Fitting a nanobody to an XRE family transcriptional regulator

The site on this gammaproteobacterial regulator posed a mixed chemical problem. A proline-rich loop offered nonpolar rings and backbone carbonyls, while the surface around it was crowded with acidic side chains and a few arginines. A binder had to cover the loop without leaving polar groups buried and unpaired.

Target sequence: MEFGDHIRRLRQKRYRVNRRYSIKRVAERIGLDPTDLDRIERNDMPPPEEEVIARLARDLGEDLDVLLALAGEMASDVRQTITRRPILFSELIRGLGDLPDKKLTLLVRKVRNSSV

Starting nanobody: EVQLVESGGGLVQPGGSLRLSCAASGFPISDYGMSWVRQAPGKGLEWVSYITKSGFSKNYADSVKGRFTISRDNSKNTLYLQMNSLRAEDTASYYCARMPSGSAGFDVWGQGTLVTVSS

This is the structural model for those sequences.
Amino acid sequence: MEFGDHIRRLRQKRYRVNRRYSIKRVAERIGLDPTDLDRIERNDMPPPEEEVIARLARDLGEDLDVLLALAGEMASDVRQTITRRPILFSELIRGLGDLPDKKLTLLVRKVRNSSV
Amino acid sequence: EVQLVESGGGLVQPGGSLRLSCAASGFPISDYGMSWVRQAPGKGLEWVSYITKSGFSKNYADSVKGRFTISRDNSKNTLYLQMNSLRAEDTASYYCARMPSGSAGFDVWGQGTLVTVSS
Repeated sequence: MEFGDHIRRLRQKRYRVNRRYSIKRVAERIGLDPTDLDRIERNDMPPPEEEVIARLARDLGEDLDVLLALAGEMASDVRQTITRRPILFSELIRGLGDLPDKKLTLLVRKVRNSSV
Repeated sequence: EVQLVESGGGLVQPGGSLRLSCAASGFPISDYGMSWVRQAPGKGLEWVSYITKSGFSKNYADSVKGRFTISRDNSKNTLYLQMNSLRAEDTASYYCARMPSGSAGFDVWGQGTLVTVSS
């Protein structure tokens, strides 16, 4: 799924029930030219800078890490965590890579709720 | 003065390769997202490739994925586009462009370098 396709889908879903989610109104709230947002949604421009992606995530009610991943980015705090211990995190991520979403969700909850 | 200057364009046969360079002056390219954009004769601008400010991510238009590679050398303040498996449809003027800090779109453009793919 491309970044622009995801943004367009999210915005259009909201627009169906709330006219404040036109391209013009969203662009104004997040500080972009409406033409730039339209081109981003059509994949005719690259994803915007991280600060703009963060504003889009808040405005459209999407998880920032999801939008950053679609833009081919990762939050800098996550990157720094991984790069401080690259062998351990590479082994962990490769070991987890084929797990079903249900098992991954359980592991995330266990990590949040205890010191593993 | 903020400036971008492209080089490396020329005539190449289909299936060939070229490497474009974009020398930046007046600002460090490591502080900005940088892009390649092309314009075929008589056509509008088409975004080609982008490297984020962090350098972590590189993005490509579907038309060039797997054939083109964007990169940069911060010590030389230079952006590159490696173009492989060139096709006639890649014939265009190629521009490098800078994304404004904290925004989207492009605020600084080079003059362009012409790539012609013809047998």

Residues are numbered sequentially along each chain, with no antibody numbering scheme. All structures and binding outcomes here were computed, and none was tested at the bench.

Initially, the binder's Trp47, Tyr50, Met99 and Phe106 lay against the target's Met45 to Glu49 stretch, while CDR2 reached across to target Ala71, Gly72 and Glu73. Each trial was made from, and compared with, the best design so far, called the baseline.

The first trial, S103T in CDR3, lowered predicted affinity. The binder's Ser103 had formed a backbone-to-backbone hydrogen bond with target Glu49. Threonine's branching may have disturbed that geometry, but the variant could not be placed reliably on the target, so the cause was uncertain.

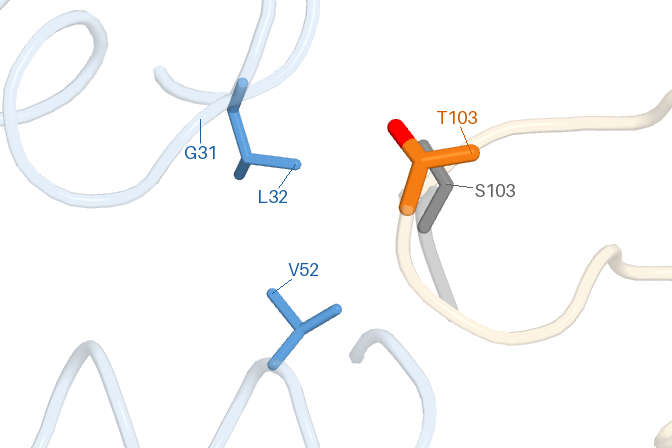
S103T near target Gly31, Leu32 and Val52, with the old side chain gray, the new one orange and target residues blue, as in all close-ups. In every panel, a dashed line is a polar contact in that particular model; the text counts only contacts that most of the models share.

Trial 2 combined T52R, G102E and S103T, and was predicted to bind far more tightly. In CDR2, Thr52 had contacted only target Glu73. Arg52 lay against Glu49 and Glu73 and hydrogen-bonded to the backbone of target Pro47, Pro48 and Ala71. Such a role suits arginine, whose long chain ends in a fan of hydrogen-bond donors. In CDR3, Glu102 replaced a glycine that had hardly met the target and formed a salt bridge with target Arg55, although it also sat near the like-charged Glu51. Thr103 lost serine's backbone bond and only grazed the surface. The trial could not divide the credit, and all three replacements entered the new baseline.

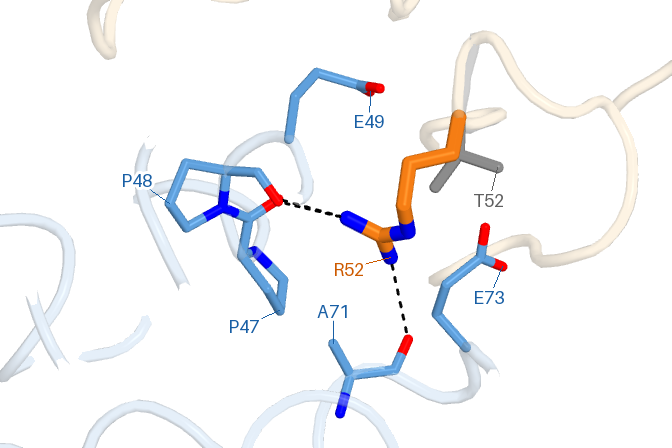
T52R with target Pro47, Pro48, Glu49, Ala71 and Glu73.

With S57Y in CDR2, trial 3 was predicted to bind much worse. The binder's Ser57 had rested on target Gly72 and Glu73, hydrogen-bonding to the latter. Tyr57 lay on Ala71 and Gly72 without that bond, and binder Tyr50 lost its hydrogen bond to target Glu49. The tyrosine seemed to unsettle nearby polar contacts.

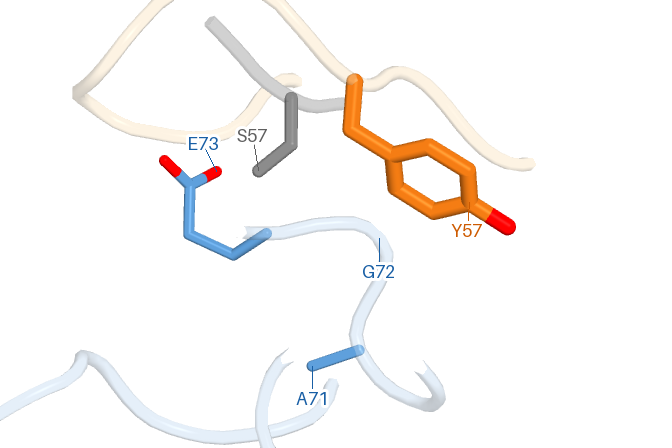
S57Y with target Ala71, Gly72 and Glu73.

Trial 4 introduced G33D in CDR1, and the predicted effect was strongly negative. The binder's Gly33 had sat just within reach of target Glu49. No dependable model of the complex emerged, but a carboxylate placed beside that glutamate would plausibly bring both crowding and repulsion.

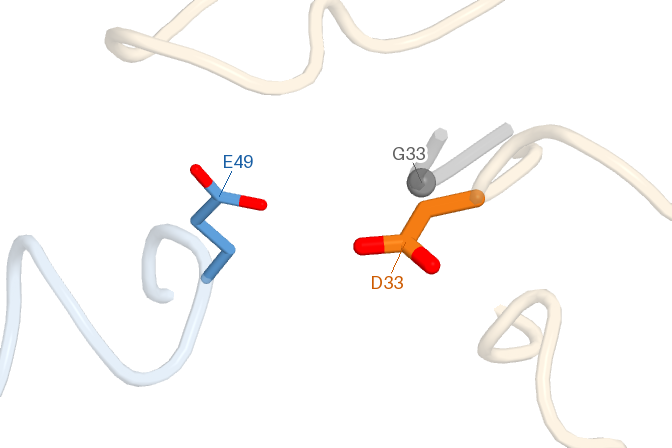
G33D beside target Glu49.

K53Y, A104H and G105N, made together in trial 5, were predicted to diminish binding greatly. In CDR2, Lys53 had lain along target Glu49 and formed a salt bridge with Glu51, which tyrosine could not reproduce. The small CDR3 residues Ala104 and Gly105 had only skimmed the region around target Asp36 and Met45. Lost charge or added bulk could have been responsible, but the variant's position was too uncertain to tell.

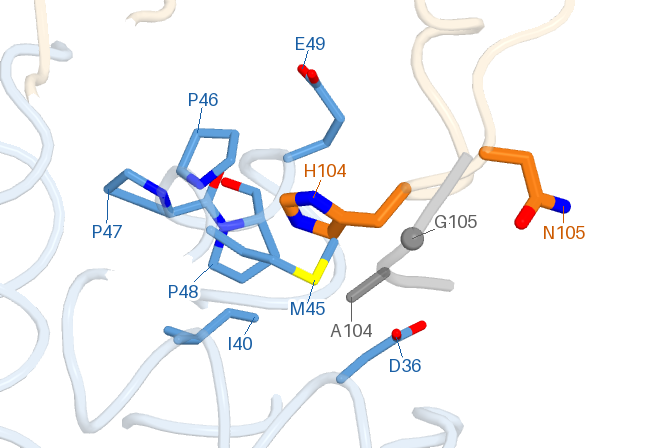
A104H and G105N near target Asp36, Ile40 and Met45 to Glu49.

In trial 6, R52S, F56L and S57A gave a much lower predicted affinity. All three shortened CDR2 side chains. Serine lacked the reach of Arg52 toward the target backbone, leucine removed the ring resting on target Arg79, and alanine lacked the hydroxyl that had bonded to target Glu73. No credible binding arrangement was found, and these losses could not be separated.

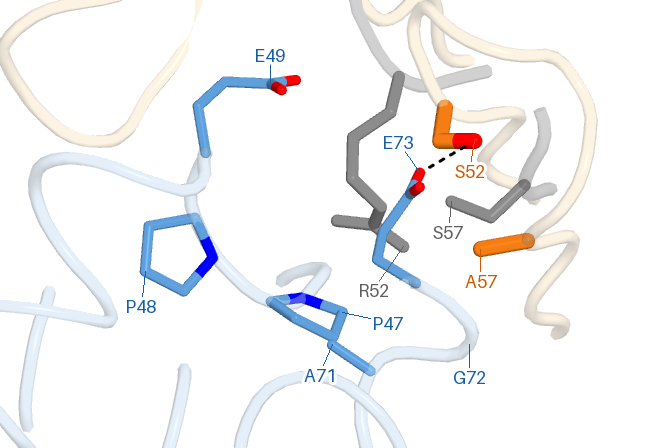
R52S and S57A with target Pro47 to Glu49 and Ala71 to Glu73.

Trial 7, G105R in CDR3, was predicted to boost binding. Where glycine had scarcely reached the target, Arg105 formed salt bridges with target Asp33 and Asp36 and a hydrogen bond with Thr35. The neighbouring binder Ala104 also settled against target Leu32 and Ile40. Pairing with the acidic patch apparently outweighed the nearness of the target's own Arg39. This design became the baseline.

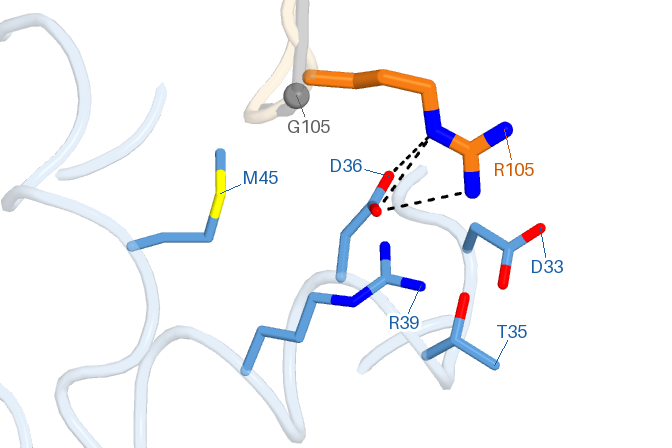
G105R with target Asp33, Thr35, Asp36, Arg39 and Met45.

Trial 8 made E102D, A104V and F106Q in CDR3, and was predicted to bind more weakly. Asp102, shorter than glutamate by a methylene group, kept a backbone hydrogen bond to target Arg55 but lost the salt bridge. Val104 touched more of the target, including Met45, Pro48 and Val52, whereas Gln106 gave up phenylalanine's packing on Met45 and Pro46. Any benefit from valine seemed too small to offset the losses.

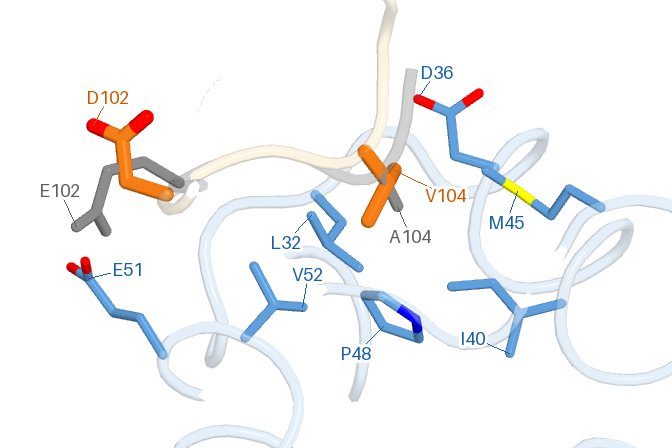
A104V and E102D with target Leu32, Asp36, Ile40, Met45, Pro48, Glu51 and Val52.

Predicted affinity was lower for R105W in trial 9. The binder's tryptophan lay against target Arg39 and Met45, but arginine's bonds to Asp33, Thr35 and Asp36 were gone. Because both side chains are large, the comparison suggested that charge and hydrogen bonding mattered more here than size.

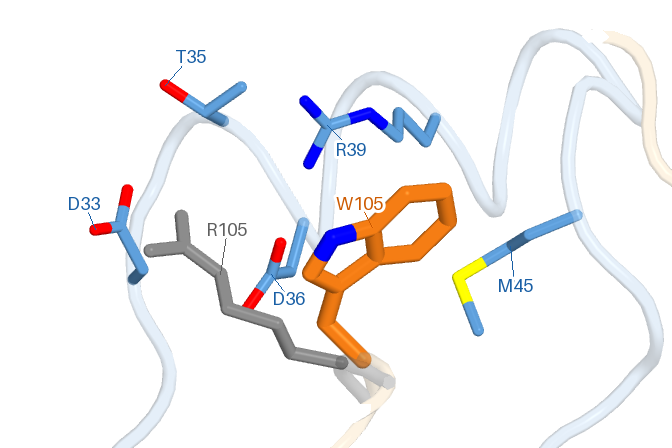
R105W with target Asp33, Thr35, Asp36, Arg39 and Met45.

Y50N in CDR2, the replacement in trial 10, had a negative predicted effect. Asn50 still touched target Pro46 but no longer hydrogen-bonded to Glu49, and binder Arg52 lost its bond to the target's Ala71 backbone. Tyrosine probably suited this position because it could rest a ring on proline while extending a hydroxyl to the acid.

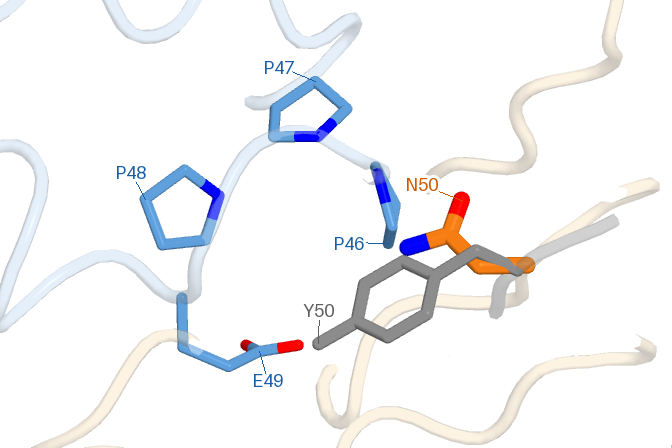
Y50N with target Pro46, Pro47, Pro48 and Glu49.

Trial 11 brought together R52F, K53E and R105A, and was predicted to bind far worse. The binder lost the positive charges facing the target's loop backbone, Glu51 and the Asp33/Asp36 patch, and gained a negative one near Glu49 and Glu51. The modelling settled on no trustworthy complex, so poor charge matching was a likely but unconfirmed explanation.

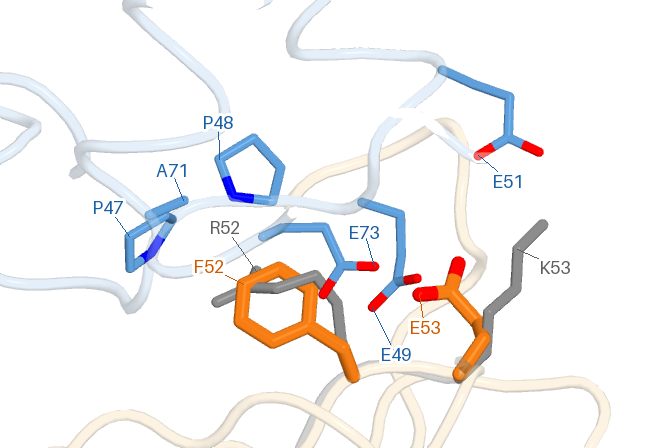
R52F and K53E, laid onto the earlier design's pose, with target Pro47 to Glu49, Glu51, Ala71 and Glu73.

For Y50W, E102D and R105G in trial 12, predicted affinity fell steeply. Trp50 covered target Pro46 and Pro47 but lacked tyrosine's hydrogen bond to Glu49. Asp102 again made no salt bridge with target Arg55, and Gly105 left the aspartate patch unpaired. The last replacement undid the gain of trial 7 and probably explained part of the drop.

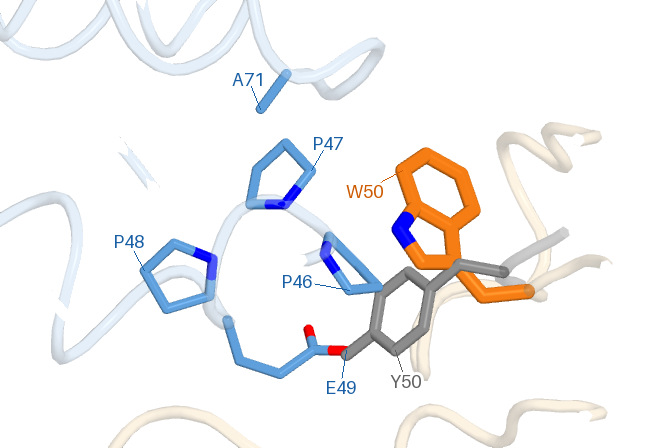
Y50W with target Pro46 to Glu49 and Ala71.

Trial 13, with F56R, M99W and E102H, was predicted to diminish binding. Arg56 still lay against target Arg79, but now set like charges side by side. In CDR3, Trp99 extended methionine's contact with target Pro48 to Met45 and Pro46, while His102 lost the salt bridge to Arg55. Poorer electrostatics may have outweighed the wider packing, though no replacement was tested alone.

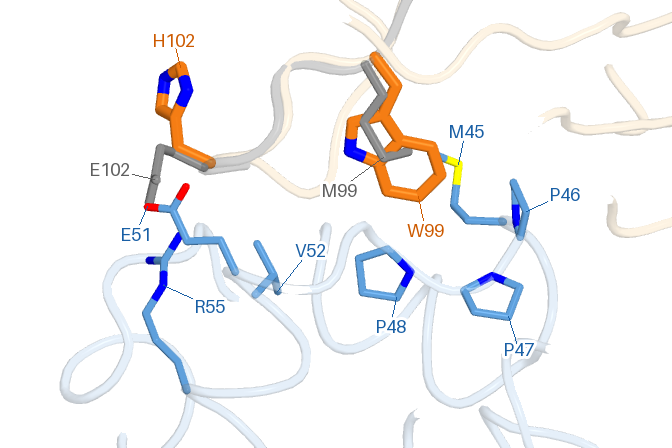
M99W and E102H with target Met45 to Pro48, Glu51, Val52 and Arg55.

G33P, S54T and S101T made up trial 14, which was predicted to bind much more weakly. The binder's Pro33 now pressed on target Glu49, and Thr101 in CDR3 touched it as serine had. In CDR2, Thr54 lost serine's hydrogen bond to target Glu73, and Lys53 lost its contacts with Glu49. Crowding around Glu49 or a change in loop shape may have contributed, but the contacts did not clearly explain so large a drop.

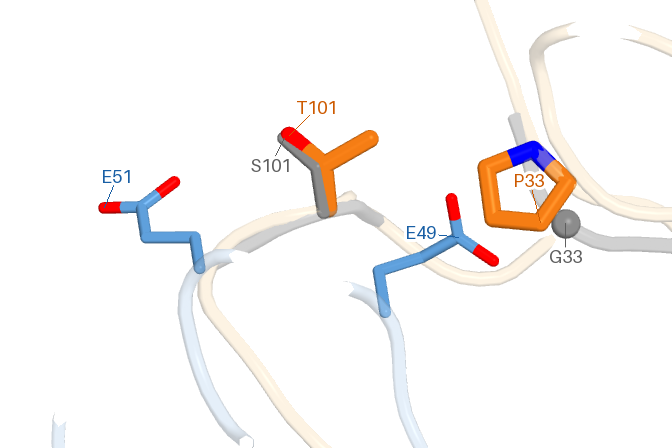
S101T and G33P with target Glu49 and Glu51.

Trial 15, S57F, left predicted affinity essentially unchanged. The binder's Phe57 gave up the hydrogen bond to target Glu73 but spread across Gly72, Glu73, Met74 and Arg79, which may have compensated. Bulk alone therefore could not explain the tyrosine result in trial 3. That ring had sat differently, perhaps because its hydroxyl needed accommodating. The baseline kept Ser57.

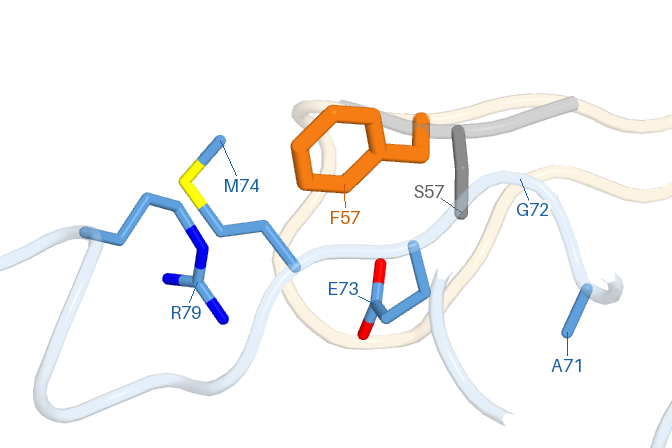
S57F with target Ala71 to Met74 and Arg79.

The predicted effect of R52K, S54I and F56L in trial 16 was large and negative. Lys52 kept the bonds to the target's Pro47 and Pro48 backbone and added a salt bridge with Glu73, but did not bond to Ala71. Ile54 exchanged a hydrogen bond to Glu73 for contact with target Arg79, from which Leu56 had withdrawn. Keeping a positive charge at binder position 52 was not enough in this combination.

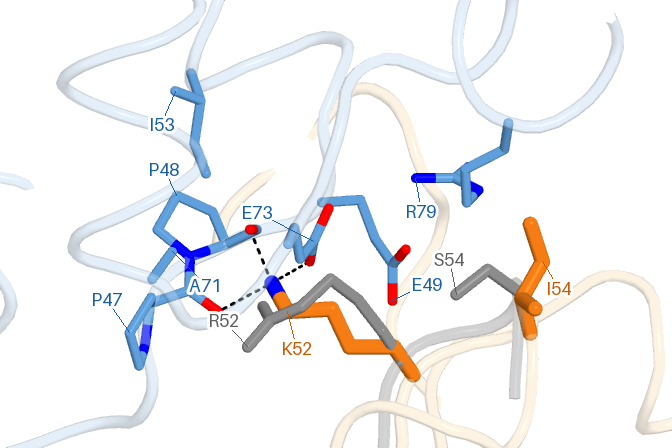
R52K and S54I with target Pro47 to Glu49, Ile53, Ala71, Glu73 and Arg79.

Trial 17 made the reversion R52T, and predicted affinity was far lower. The binder's threonine again contacted only target Glu73, leaving none of arginine's bonds to the Pro47, Pro48 and Ala71 backbone. Binder Trp47 also lost its contacts with target Asn43 and Asp44. This isolated one replacement from trial 2 and suggested that Arg52 anchored the surrounding interface.

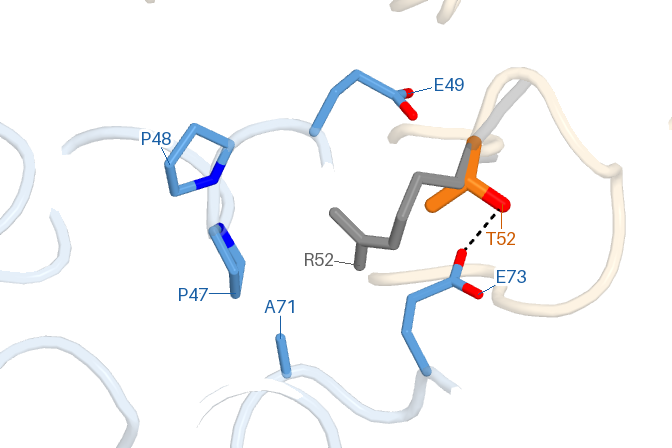
R52T with target Pro47, Pro48, Glu49, Ala71 and Glu73.

The best design overall came from trial 7 and carried T52R, G102E, S103T and G105R. Its interface was modelled with confidence, and it was predicted to bind far better than the starting nanobody.

Final nanobody: EVQLVESGGGLVQPGGSLRLSCAASGFPISDYGMSWVRQAPGKGLEWVSYIRKSGFSKNYADSVKGRFTISRDNSKNTLYLQMNSLRAEDTASYYCARMPSETARFDVWGQGTLVTVSS

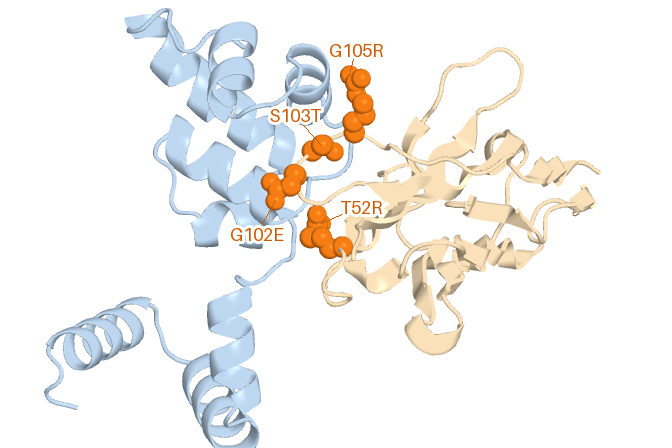
The final complex, with the target pale blue, the binder pale orange and side chains that differ from the start as orange spheres.

For this target, the predictions favored long, charged side chains with well-placed partners. The clearest cases were the binder's Arg52, linking the backbone of target Pro47, Pro48 and Ala71, and Arg105, pairing with target Asp33 and Asp36. Tyr50 was preferred to asparagine for spanning target Pro46 and Glu49. Binder Lys53 opposite Glu51, Glu102 opposite Arg55 and Ser54 beside Glu73 also appeared useful, although they were changed only in combinations. Binder Trp47, Met99 and Phe106 supplied nonpolar cover for the proline-rich loop, and Phe56 rested on target Arg79. Thr103 was carried along with no evidence of a benefit of its own.

The predictions argued against shortening binder Arg52, exchanging Arg105 for uncharged bulk, or putting an acid at binder position 33 beside target Glu49. Binder position 57 accepted serine or phenylalanine, but tyrosine was strongly disfavored. Across the site, added packing generally did not make up, in the predictions, for lost hydrogen bonds and salt bridges.